Mutating an antibody against a DUF1153 protein

The target, a DUF1153 domain-containing protein from Rhodobacterales: MEITTHALPATPKQIAYARSLALRNRTLLPWEGQQGRRSLSAWIEAQAWLKPVSDMDRLPTSKQVAFAEKLAQIKRRAVPDECFRDKRLMSKWIDGNK

The starting antibody Fv: VH: QVQLQESGPGLVKPSETLSLTCTVSGGSVSGDLEYWGWIRQPPGKGLEWIGSIYLSEFTEYNPSLKSRVTISVDTSKNQFSLKMNSMTAADTAVYYCARDSPLEDESGTPLPPLVIDYWGQGTLVTVSS VL: QSALTQPPSVSGAPGQRVAISCTGSSANIGAGYGVHWYQQLPRTAPKLLIYGDSNRPSGVPDRFSGSQSGTSASLVITGLQPEDEADYFCQSEDYSLKAFVFGTGTKVTVL

This is the structural model for those sequences.
């Protein structure tokens, strides 16, 4: 694989736009997409205007939060702050710390 | 301060192509935070987003207009432009060029589009039949 | 056919409170997109008044406030002044139309 040395980097505004789309669509922003403005623009085009996940569906339930906090106490590990804002991240953390 | 000024014909015949230019002063059309747009307002009506361009080349268009619209940047003249084909009487409007805001959230991260902080003065384009 | 609907006009006396509604749908405001507000004084271009539902840019008086609930947003002007007589537009994003969308506009009249 050949990487050009003249690829222009993605900018803070472009990255902020892409991150907002990743959060809305509950997907991961690929690292390779962040390396150049052209590749990130192609990713933005694919992600823009997709129906976002609703706030209710995105947030962890009160039962998940209670379970995660109990598990954190038992395992002596803190639940990362981002898990409280994303049901999938919370589930992943719970599964990894059971 | 950034100022935006539209220029182009005020009168276009039906079926012809509208060509408008926005001259940017007090800033650069090609900066790292540059996200530029075109908005129109038919007389006595609301505003309609036509499309946007960022990083001098990447465009987003209103799907209702996409087949007829091209937005481009001329960095040597510090301008960006709108071309709209196949004009009809329904396209009579005041046309504004616009800058997406460089505002940041509390963490210092730039806001995602579209939050317009500067508008041009507007230019009335009439499509006469 | 506008994705965001506003009352055509509202009025109030100086010092009074007025509220402007912006009614959307599950495809725009109800999807969690931020709502922005613009003030358009007569024969001038619009000016940013509120962004992200409730944030005021520098230079906008605190008598202007915004809020969002469900599929609707509201702009409130307290201590109404003669210079507030203008058209006000809300703006959001709509995933069904695949566009940034503006409200129908509200003329505020100061009596």
């Amino acid at each position: 694989m050949e990487i050009t040395t003249h690829a222009l980097p993605a900018t803070p505004k472009q990255i902020a736009y892409a991150r907002s789309l990743a959060l809305r669509n509950r997907t991961l922003l690929p690292w390779e997409g962040q390396q150049g403005r052209r590749s990130l623009s192609a990713w933005i085009e694919a992600q823009a205007w997709l129906k976002p996940v609703s706030d209710m569906d995105r947030l962890p339930t009160s039962k998940q939060v209670a379970f995660a906090e109990k598990l954190a106490q038992i395992k002596r590990r803190a639940v990362p702050d981002e898990c409280f804002r994303d049901k999938r991240l919370m589930s992943k953390w719970i599964d990894g710390n059971k | 301060q950034v100022q935006l000024q539209e220029s182009g014909p005020g009168l276009v015949k039906p079926s012809e192509t509208l060509s408008l230019t926005c001259t940017v002063s007090g800033g650069s059309v090609s900066g790292d935070l540059e996200y530029w747009g075109w908005i129109r307002q038919p007389p006595g009506k609301g505003l309609e987003w036509i499309g946007s361009i960022y990083l001098s080349e990447f465009t987003e268009y209103n799907p209702s207009l996409k087949s007829r619209v091209t937005i481009s940047v001329d960095t040597s003249k510090n301008q960006f432009s709108l071309k709209m084909n196949s004009m009809t009487a329904a396209d009579t409007a005041v046309y504004y060029c616009a800058r997406d805001s460089p505002l940041e959230d509390e963490s210092g991260t730039p806001l995602p589009p579209l939050v317009i902080d500067y508008w041009g003065q507007g230019t009335l384009v009439t499509v006469s039949s | 056919q506008s994705a965001l609907t506003q009352p055509p006009s509202v009025s109030g006396a100086p010092g009074q409170r007025v509220a402007i509604s912006c009614t959307g749908s599950s495809a725009n405001i109800g999807a969690g997109y931020g709502v922005h507000w613009y003030q358009q004084l007569p024969r001038t271009a619009p000016k940013l008044l509120i962004y992200g539902d409730s944030n005021r840019p520098s230079g906008v008086p605190d008598r202007f406030s915004g809020s969002q609930s469900g599929t609707s947003a509201s702009l409130v002007i307290t201590g109404l002044q003669p210079e507030d007589e203008a058209d006000y537009f809300c703006q959001s994003e709509d995933y069904s139309l695949k566009a940034f969308v503006f409200g129908t506009g509200t003329k505020v009249t100061v009596l």

The antibody initially covers target Thr11 to Arg24, Arg37 to Ser41 and Trp49 to Pro52. HC and LC mark its heavy and light chains, numbered sequentially; other residues are the target's. The parent is the best design so far. All structures and binding outcomes are computed, not measured.

Problem 1. True or false: HC p.Pro110Gly/p.Pro112Ile would cost the antibody some binding. HC Pro110 rests on Pro12 and Lys13, and HC Pro112 on Tyr17 and Ser20.

Solution. True, predicted binding falls. The variant cannot be placed reliably, perhaps because the prolines stiffen CDR-H3.

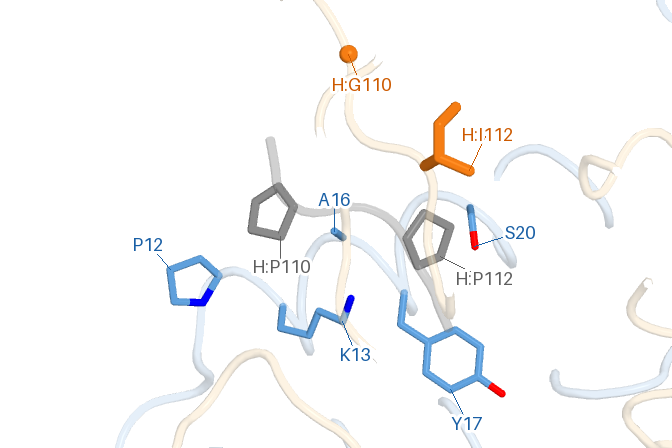
HC p.Pro110Gly/p.Pro112Ile overlaid on the parent's pose near Lys13 and Tyr17, with old side chains gray, new ones orange and target residues blue. Here and below, any dashes link polar atoms that lie close in one sampled model; the text goes by what most predictions agree on, which may be fewer bonds.

Problem 2. How does binding shift, if at all, with HC p.Tyr35Lys/p.Leu55Tyr? HC Tyr35 has no steady contact; HC Leu55 lies against Thr11 and Arg37.

Solution. Predicted binding shifts sharply upward, and this becomes the parent. HC Lys35 makes no steady contact and HC Tyr55 only grazes Arg37, but the antibody resettles, bringing HC Leu33 onto Tyr17. The gain may come from that repositioning.

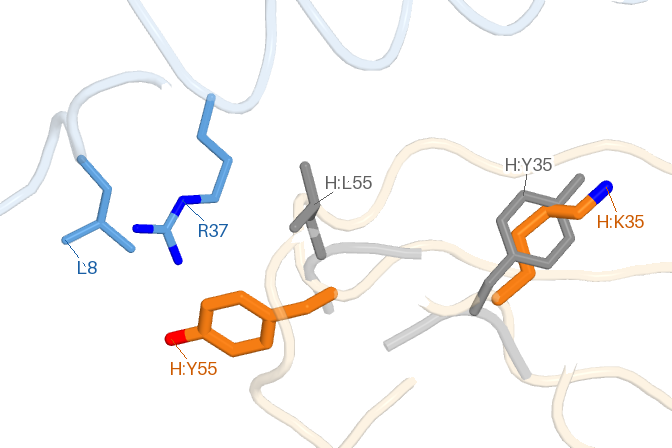
HC p.Tyr35Lys/p.Leu55Tyr near Leu8 and Arg37, with the old binder overlaid on the new pose.

Problem 3. In the model, does HC p.Glu60Ser/LC p.Phe100Asn tighten or loosen the complex? HC Glu60 now sits against Glu45, and LC Phe100 against Trp49.

Solution. It tightens the modelled complex, and both mutations carry forward. HC Ser60 hydrogen-bonds to Glu45, as does HC Tyr54, while LC Asn100 only brushes Trp49. Relieving repulsion between two acids is a plausible cause.

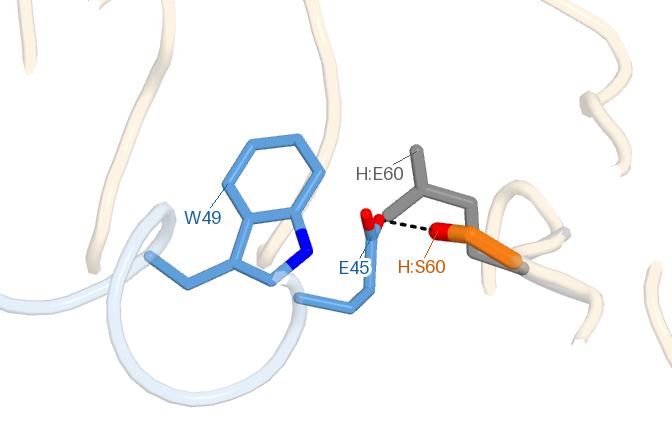
HC p.Glu60Ser near Glu45 and Trp49, with the old binder overlaid on the new pose.

Problem 4. True or false: LC p.Tyr33Phe/p.Pro57Ala would weaken binding. LC Tyr33 contacts Arg24, Leu50 and Pro52 and hydrogen-bonds to the backbone of Trp49 and Leu50; LC Pro57 has no steady contact.

Solution. False; predicted binding is retained, and the parent stays. LC Phe33 keeps the packing without the hydrogen bonds, suggesting the ring matters more than the hydroxyl.

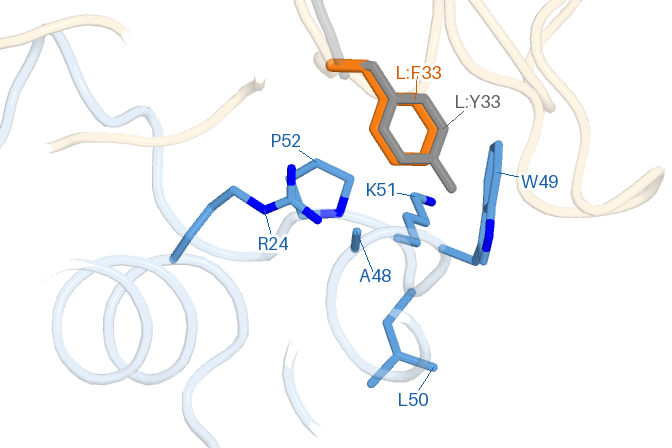
LC p.Tyr33Phe beside Arg24, Leu50 and Pro52.

Problem 5. Can you say how binding shifts with HC p.Thr59Ala/p.Thr109Val? Only HC Thr109 has a steady partner, Ser62.

Solution. Predicted binding hardly shifts, so the parent stands. HC Val109 skims Ala16, Ser20 and Ser62; both positions seem peripheral.

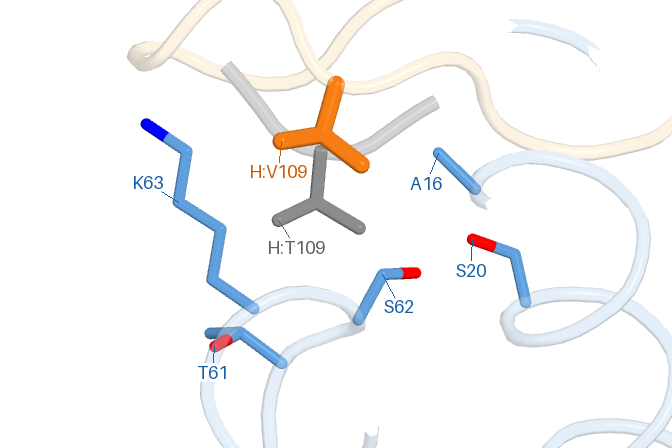
HC p.Thr109Val near Ala16, Ser20 and Ser62.

Problem 6. Does HC p.Glu57Tyr/p.Leu114Ser/LC p.Asn100Tyr tighten or loosen the complex? HC Glu57 has no steady contact, HC Leu114 packs against Tyr17, and LC Asn100 brushes Trp49.

Solution. It loosens the modelled complex greatly. HC Tyr57 reaches Arg38 and LC Tyr100 meets Trp49, but HC Ser114 scarcely reaches Tyr17, and HC Tyr54 loses its bond to Glu45. Reduced hydrophobic cover on Tyr17 may contribute.

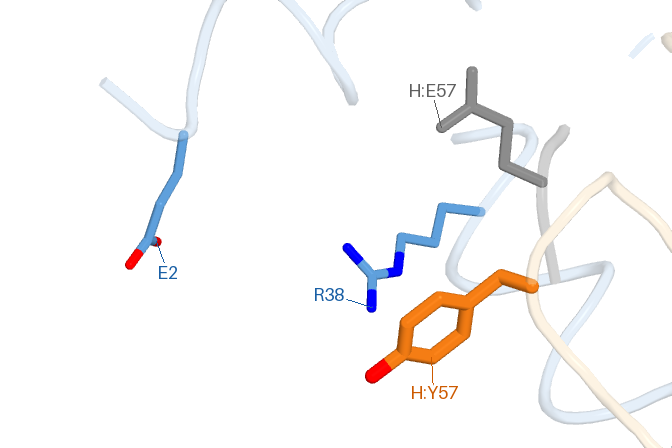
HC p.Glu57Tyr near Glu2 and Arg38.

Problem 7. True or false: LC p.Gly32Asp/p.Ala99Gly would cost some binding. LC Gly32 grazes Pro52, and LC Ala99 grazes Trp49.

Solution. True, predicted binding drops. Both contacts stay faint, while others vanish, including HC Trp49 against target Trp49. Exchanging glycines may alter the loops' shapes.

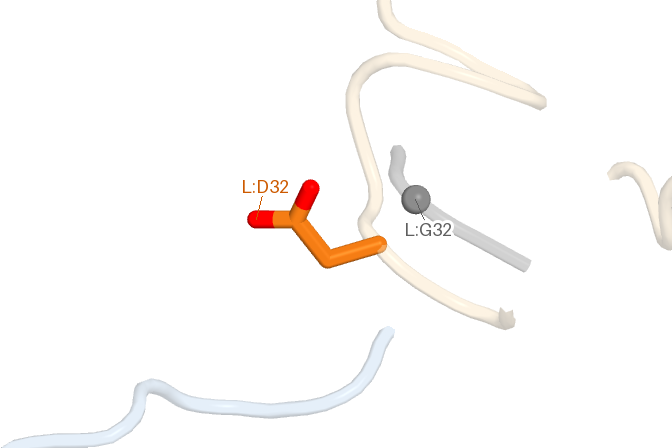
LC p.Gly32Asp, with no target residue close enough to draw.

Problem 8. Which way does binding shift, if either, with HC p.Tyr54His/p.Ser56Asn? HC Tyr54 touches Ser41 and bonds to Glu45; HC Ser56 touches Arg37 and Arg38 and bonds to Ser41.

Solution. Predicted binding stays level, and the parent remains. HC His54 loses Glu45, but HC Asn56 keeps the Ser41 hydrogen bond and HC Ser60 gains one to Trp49, possibly compensating.

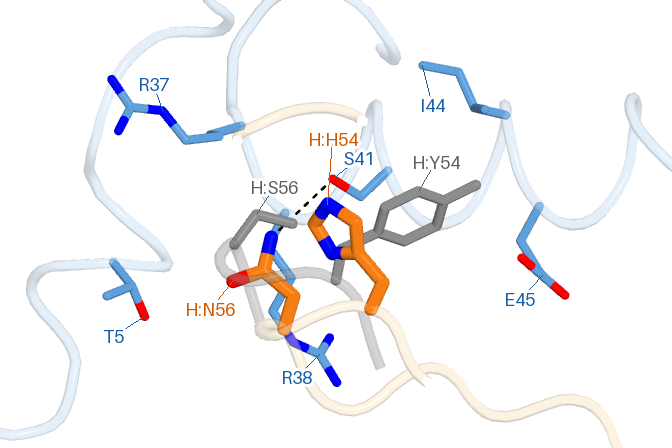
HC p.Tyr54His/p.Ser56Asn near Arg38, Ser41 and Glu45.

Problem 9. In the model, is the complex tighter or looser with HC p.Ser60Tyr/p.Leu111Asn? HC Ser60 hydrogen-bonds to Glu45; HC Leu111 skims Tyr17, Ser20 and Met56.

Solution. The modelled complex is looser. HC Tyr60 presses on Glu45 and Trp49 without that bond, although HC Asn111 gains one to Ser20. HC position 60 may suit a small side chain.

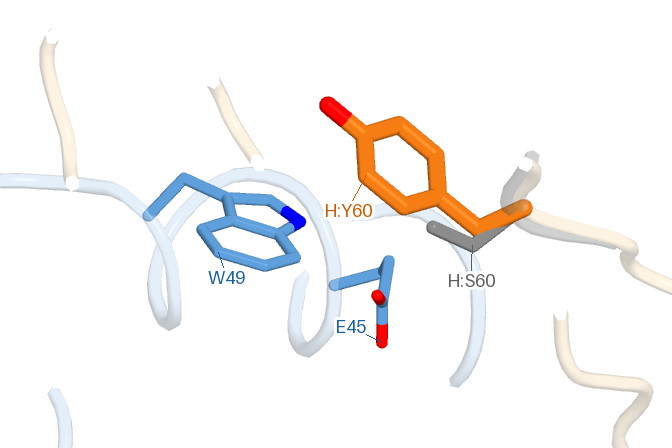
HC p.Ser60Tyr beside Glu45 and Trp49.

Problem 10. True or false: HC p.Asp32Ser/p.Phe58Tyr/LC p.Tyr33Trp would reduce binding. HC Asp32 bonds to Thr11 and touches Lys13, HC Phe58 covers Ser41, Ala42 and Glu45, and LC Tyr33 lies against Arg24, Leu50 and Pro52.

Solution. False; predicted binding holds, and the parent stays. HC Ser32 moves to Gln14 and Arg37, HC Tyr58 keeps the same partners, and LC Trp33 contacts Arg24, Trp49 and Pro52. Aromatic swaps probably preserve enough packing.

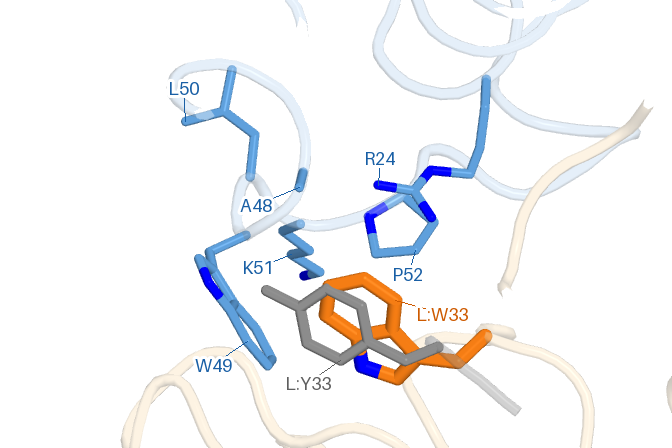
LC p.Tyr33Trp beside Arg24, Trp49 and Pro52.

Problem 11. Could you tell how binding shifts with HC p.Phe58Leu/p.Thr109Arg/LC p.Tyr95Val? HC Phe58 covers Ser41, Ala42 and Glu45, HC Thr109 touches Ser62, and LC Tyr95 rests on Lys51.

Solution. Predicted binding shifts downward. HC Leu58 loses Glu45 and LC Val95 loses Lys51, while HC Arg109 bonds to the Pro60 backbone. Losing the broad aromatic surfaces may outweigh that bond.

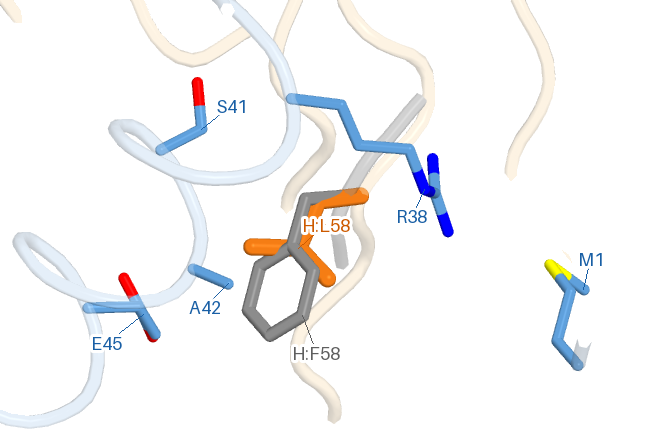
HC p.Phe58Leu near Ser41, Ala42 and Glu45.

Problem 12. Does HC p.Pro113Ser/LC p.Asp94Ala tighten or loosen the complex? HC Pro113 grazes Tyr17, and LC Asp94 grazes Trp49.

Solution. Neither; the modelled complex holds about as well, and the parent stands. Both light contacts disappear, so they probably contribute little.

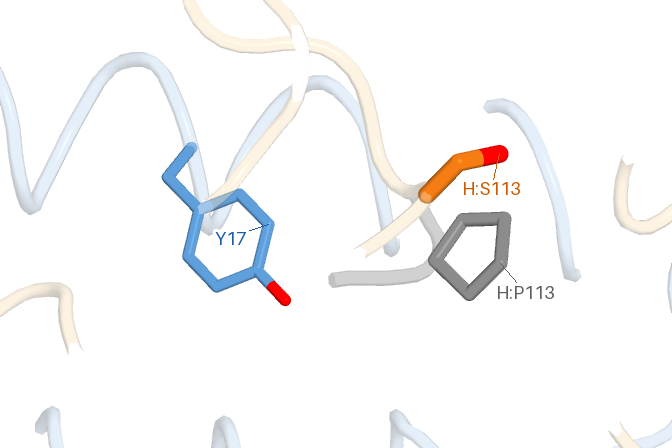
HC p.Pro113Ser near Tyr17.

Problem 13. True or false: HC p.Glu34Gln/p.Phe58Tyr/LC p.Ala99Phe would cost some binding. HC Glu34 has no steady contact, HC Phe58 covers Ser41, Ala42 and Glu45, and LC Ala99 grazes Trp49.

Solution. True, predicted binding falls steeply. HC Tyr58 adds Arg38, LC Phe99 still only grazes Trp49, and HC Pro112 loses Met56. These contacts hardly explain the drop, but trial 10 tolerates HC Tyr58, so the other mutations are likelier causes.

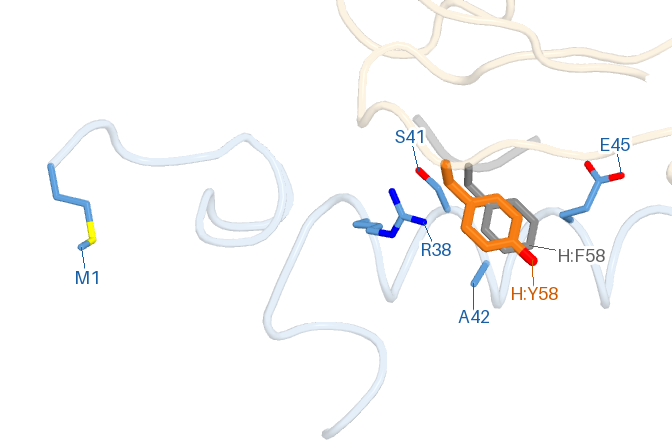
HC p.Phe58Tyr near Arg38, Ser41, Ala42 and Glu45.

Problem 14. How, if at all, does binding shift with HC p.Leu111Phe/LC p.Glu93Tyr? HC Leu111 skims Tyr17, Ser20 and Met56; LC Glu93 lies against Trp49.

Solution. Predicted binding shifts downward. LC Tyr93 spans Ala48 and Trp49, but HC Phe111 only brushes Tyr17, and HC Pro110 loses its backbone bond to Ser20. The added bulk may displace CDR-H3.

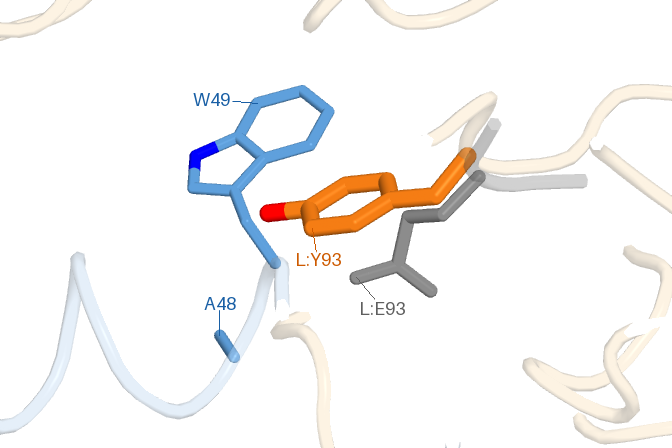
LC p.Glu93Tyr beside Ala48 and Trp49.

Problem 15. In the model, does HC p.Asp32Lys/p.Ser107Arg tighten or loosen the complex? HC Asp32 bonds to Thr11 and touches Lys13; HC Ser107 brushes Thr61 and Lys63.

Solution. Neither; predicted binding is similar, and the parent remains. HC Lys32 touches Thr11 and the like-charged Arg37, while HC Arg107 finds no steady partner. The acid at HC position 32 appears dispensable.

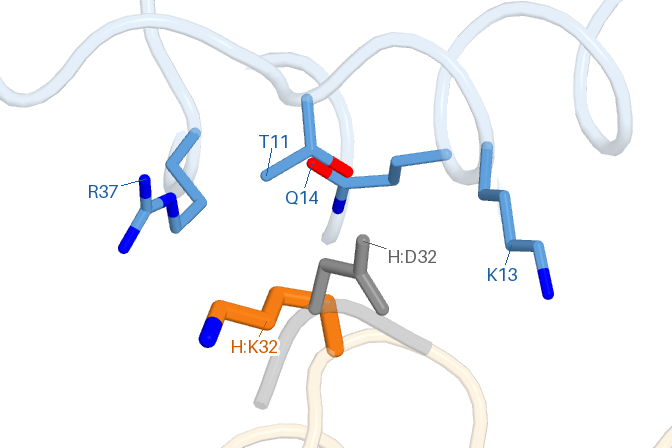
HC p.Asp32Lys near Thr11, Lys13 and Arg37.

Problem 16. True or false: HC p.Asp32Tyr/p.Ser56Thr/LC p.Glu93Leu would weaken binding. HC Asp32 bonds to Thr11, HC Ser56 touches Arg37 and Arg38 and bonds to Ser41, and LC Glu93 lies against Trp49.

Solution. False; predicted binding improves, and all three mutations are kept. HC Tyr32 hydrogen-bonds to His6 and packs against it, Gln14 and Arg37. HC Thr56 keeps the Ser41 bond, touches His6 and adds a backbone bond with Arg38. LC Leu93 gives Trp49 a nonpolar neighbour. Any of these could help.

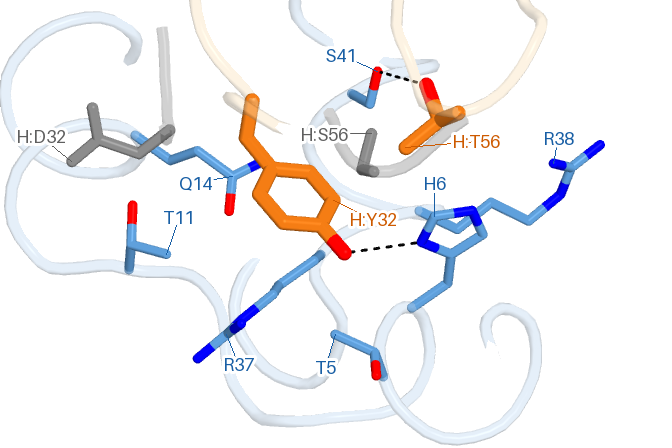
HC p.Asp32Tyr/p.Ser56Thr near His6, Gln14, Arg37, Arg38 and Ser41.

Trial 16 gives the best design overall: VH: QVQLQESGPGLVKPSETLSLTCTVSGGSVSGYLEKWGWIRQPPGKGLEWIGSIYYTEFTSYNPSLKSRVTISVDTSKNQFSLKMNSMTAADTAVYYCARDSPLEDESGTPLPPLVIDYWGQGTLVTVSS VL: QSALTQPPSVSGAPGQRVAISCTGSSANIGAGYGVHWYQQLPRTAPKLLIYGDSNRPSGVPDRFSGSQSGTSASLVITGLQPEDEADYFCQSLDYSLKANVFGTGTKVTVL

It carries HC p.Asp32Tyr/p.Tyr35Lys/p.Leu55Tyr/p.Ser56Thr/p.Glu60Ser and LC p.Glu93Leu/p.Phe100Asn. Its predicted binding far exceeds the starting antibody's, though the modelled interface is only moderately certain.

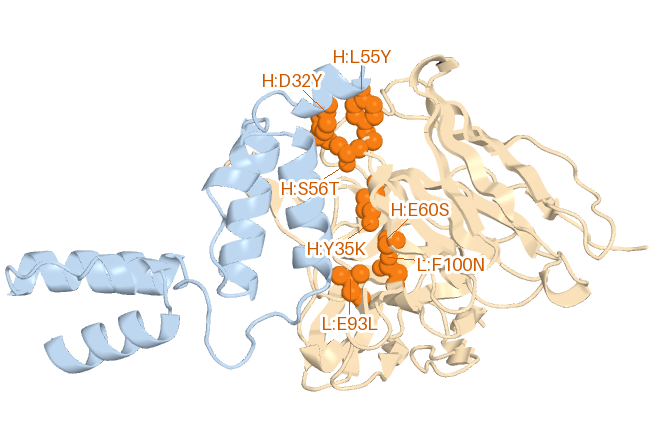
The final complex, with the target pale blue, the binder pale orange and changed side chains as orange spheres.

Because mutations always come in groups, preferences at single positions remain inferences. The predictions favor nonpolar cover for Tyr17 from HC Leu33, HC Pro110, HC Pro112 and HC Leu114, and for target Trp49 from HC Trp49 and LC Leu93. They favor aromatic rings at HC 32 and HC 55 against His6, HC 58 against Ser41 and Ala42, LC 33 against Arg24 and Pro52, and LC 95 against Lys51. Among polar residues, they favor a hydrogen-bonding side chain at HC 56 for Ser41, a small neutral one at HC 60, and the final design's salt bridges, HC Lys35 to Glu45 and HC Glu104 to Lys13. They disfavor an acid facing Glu45, removing the prolines at HC 110 and HC 112 together, and combinations that replace HC Leu111, HC Leu114 or LC Ala99.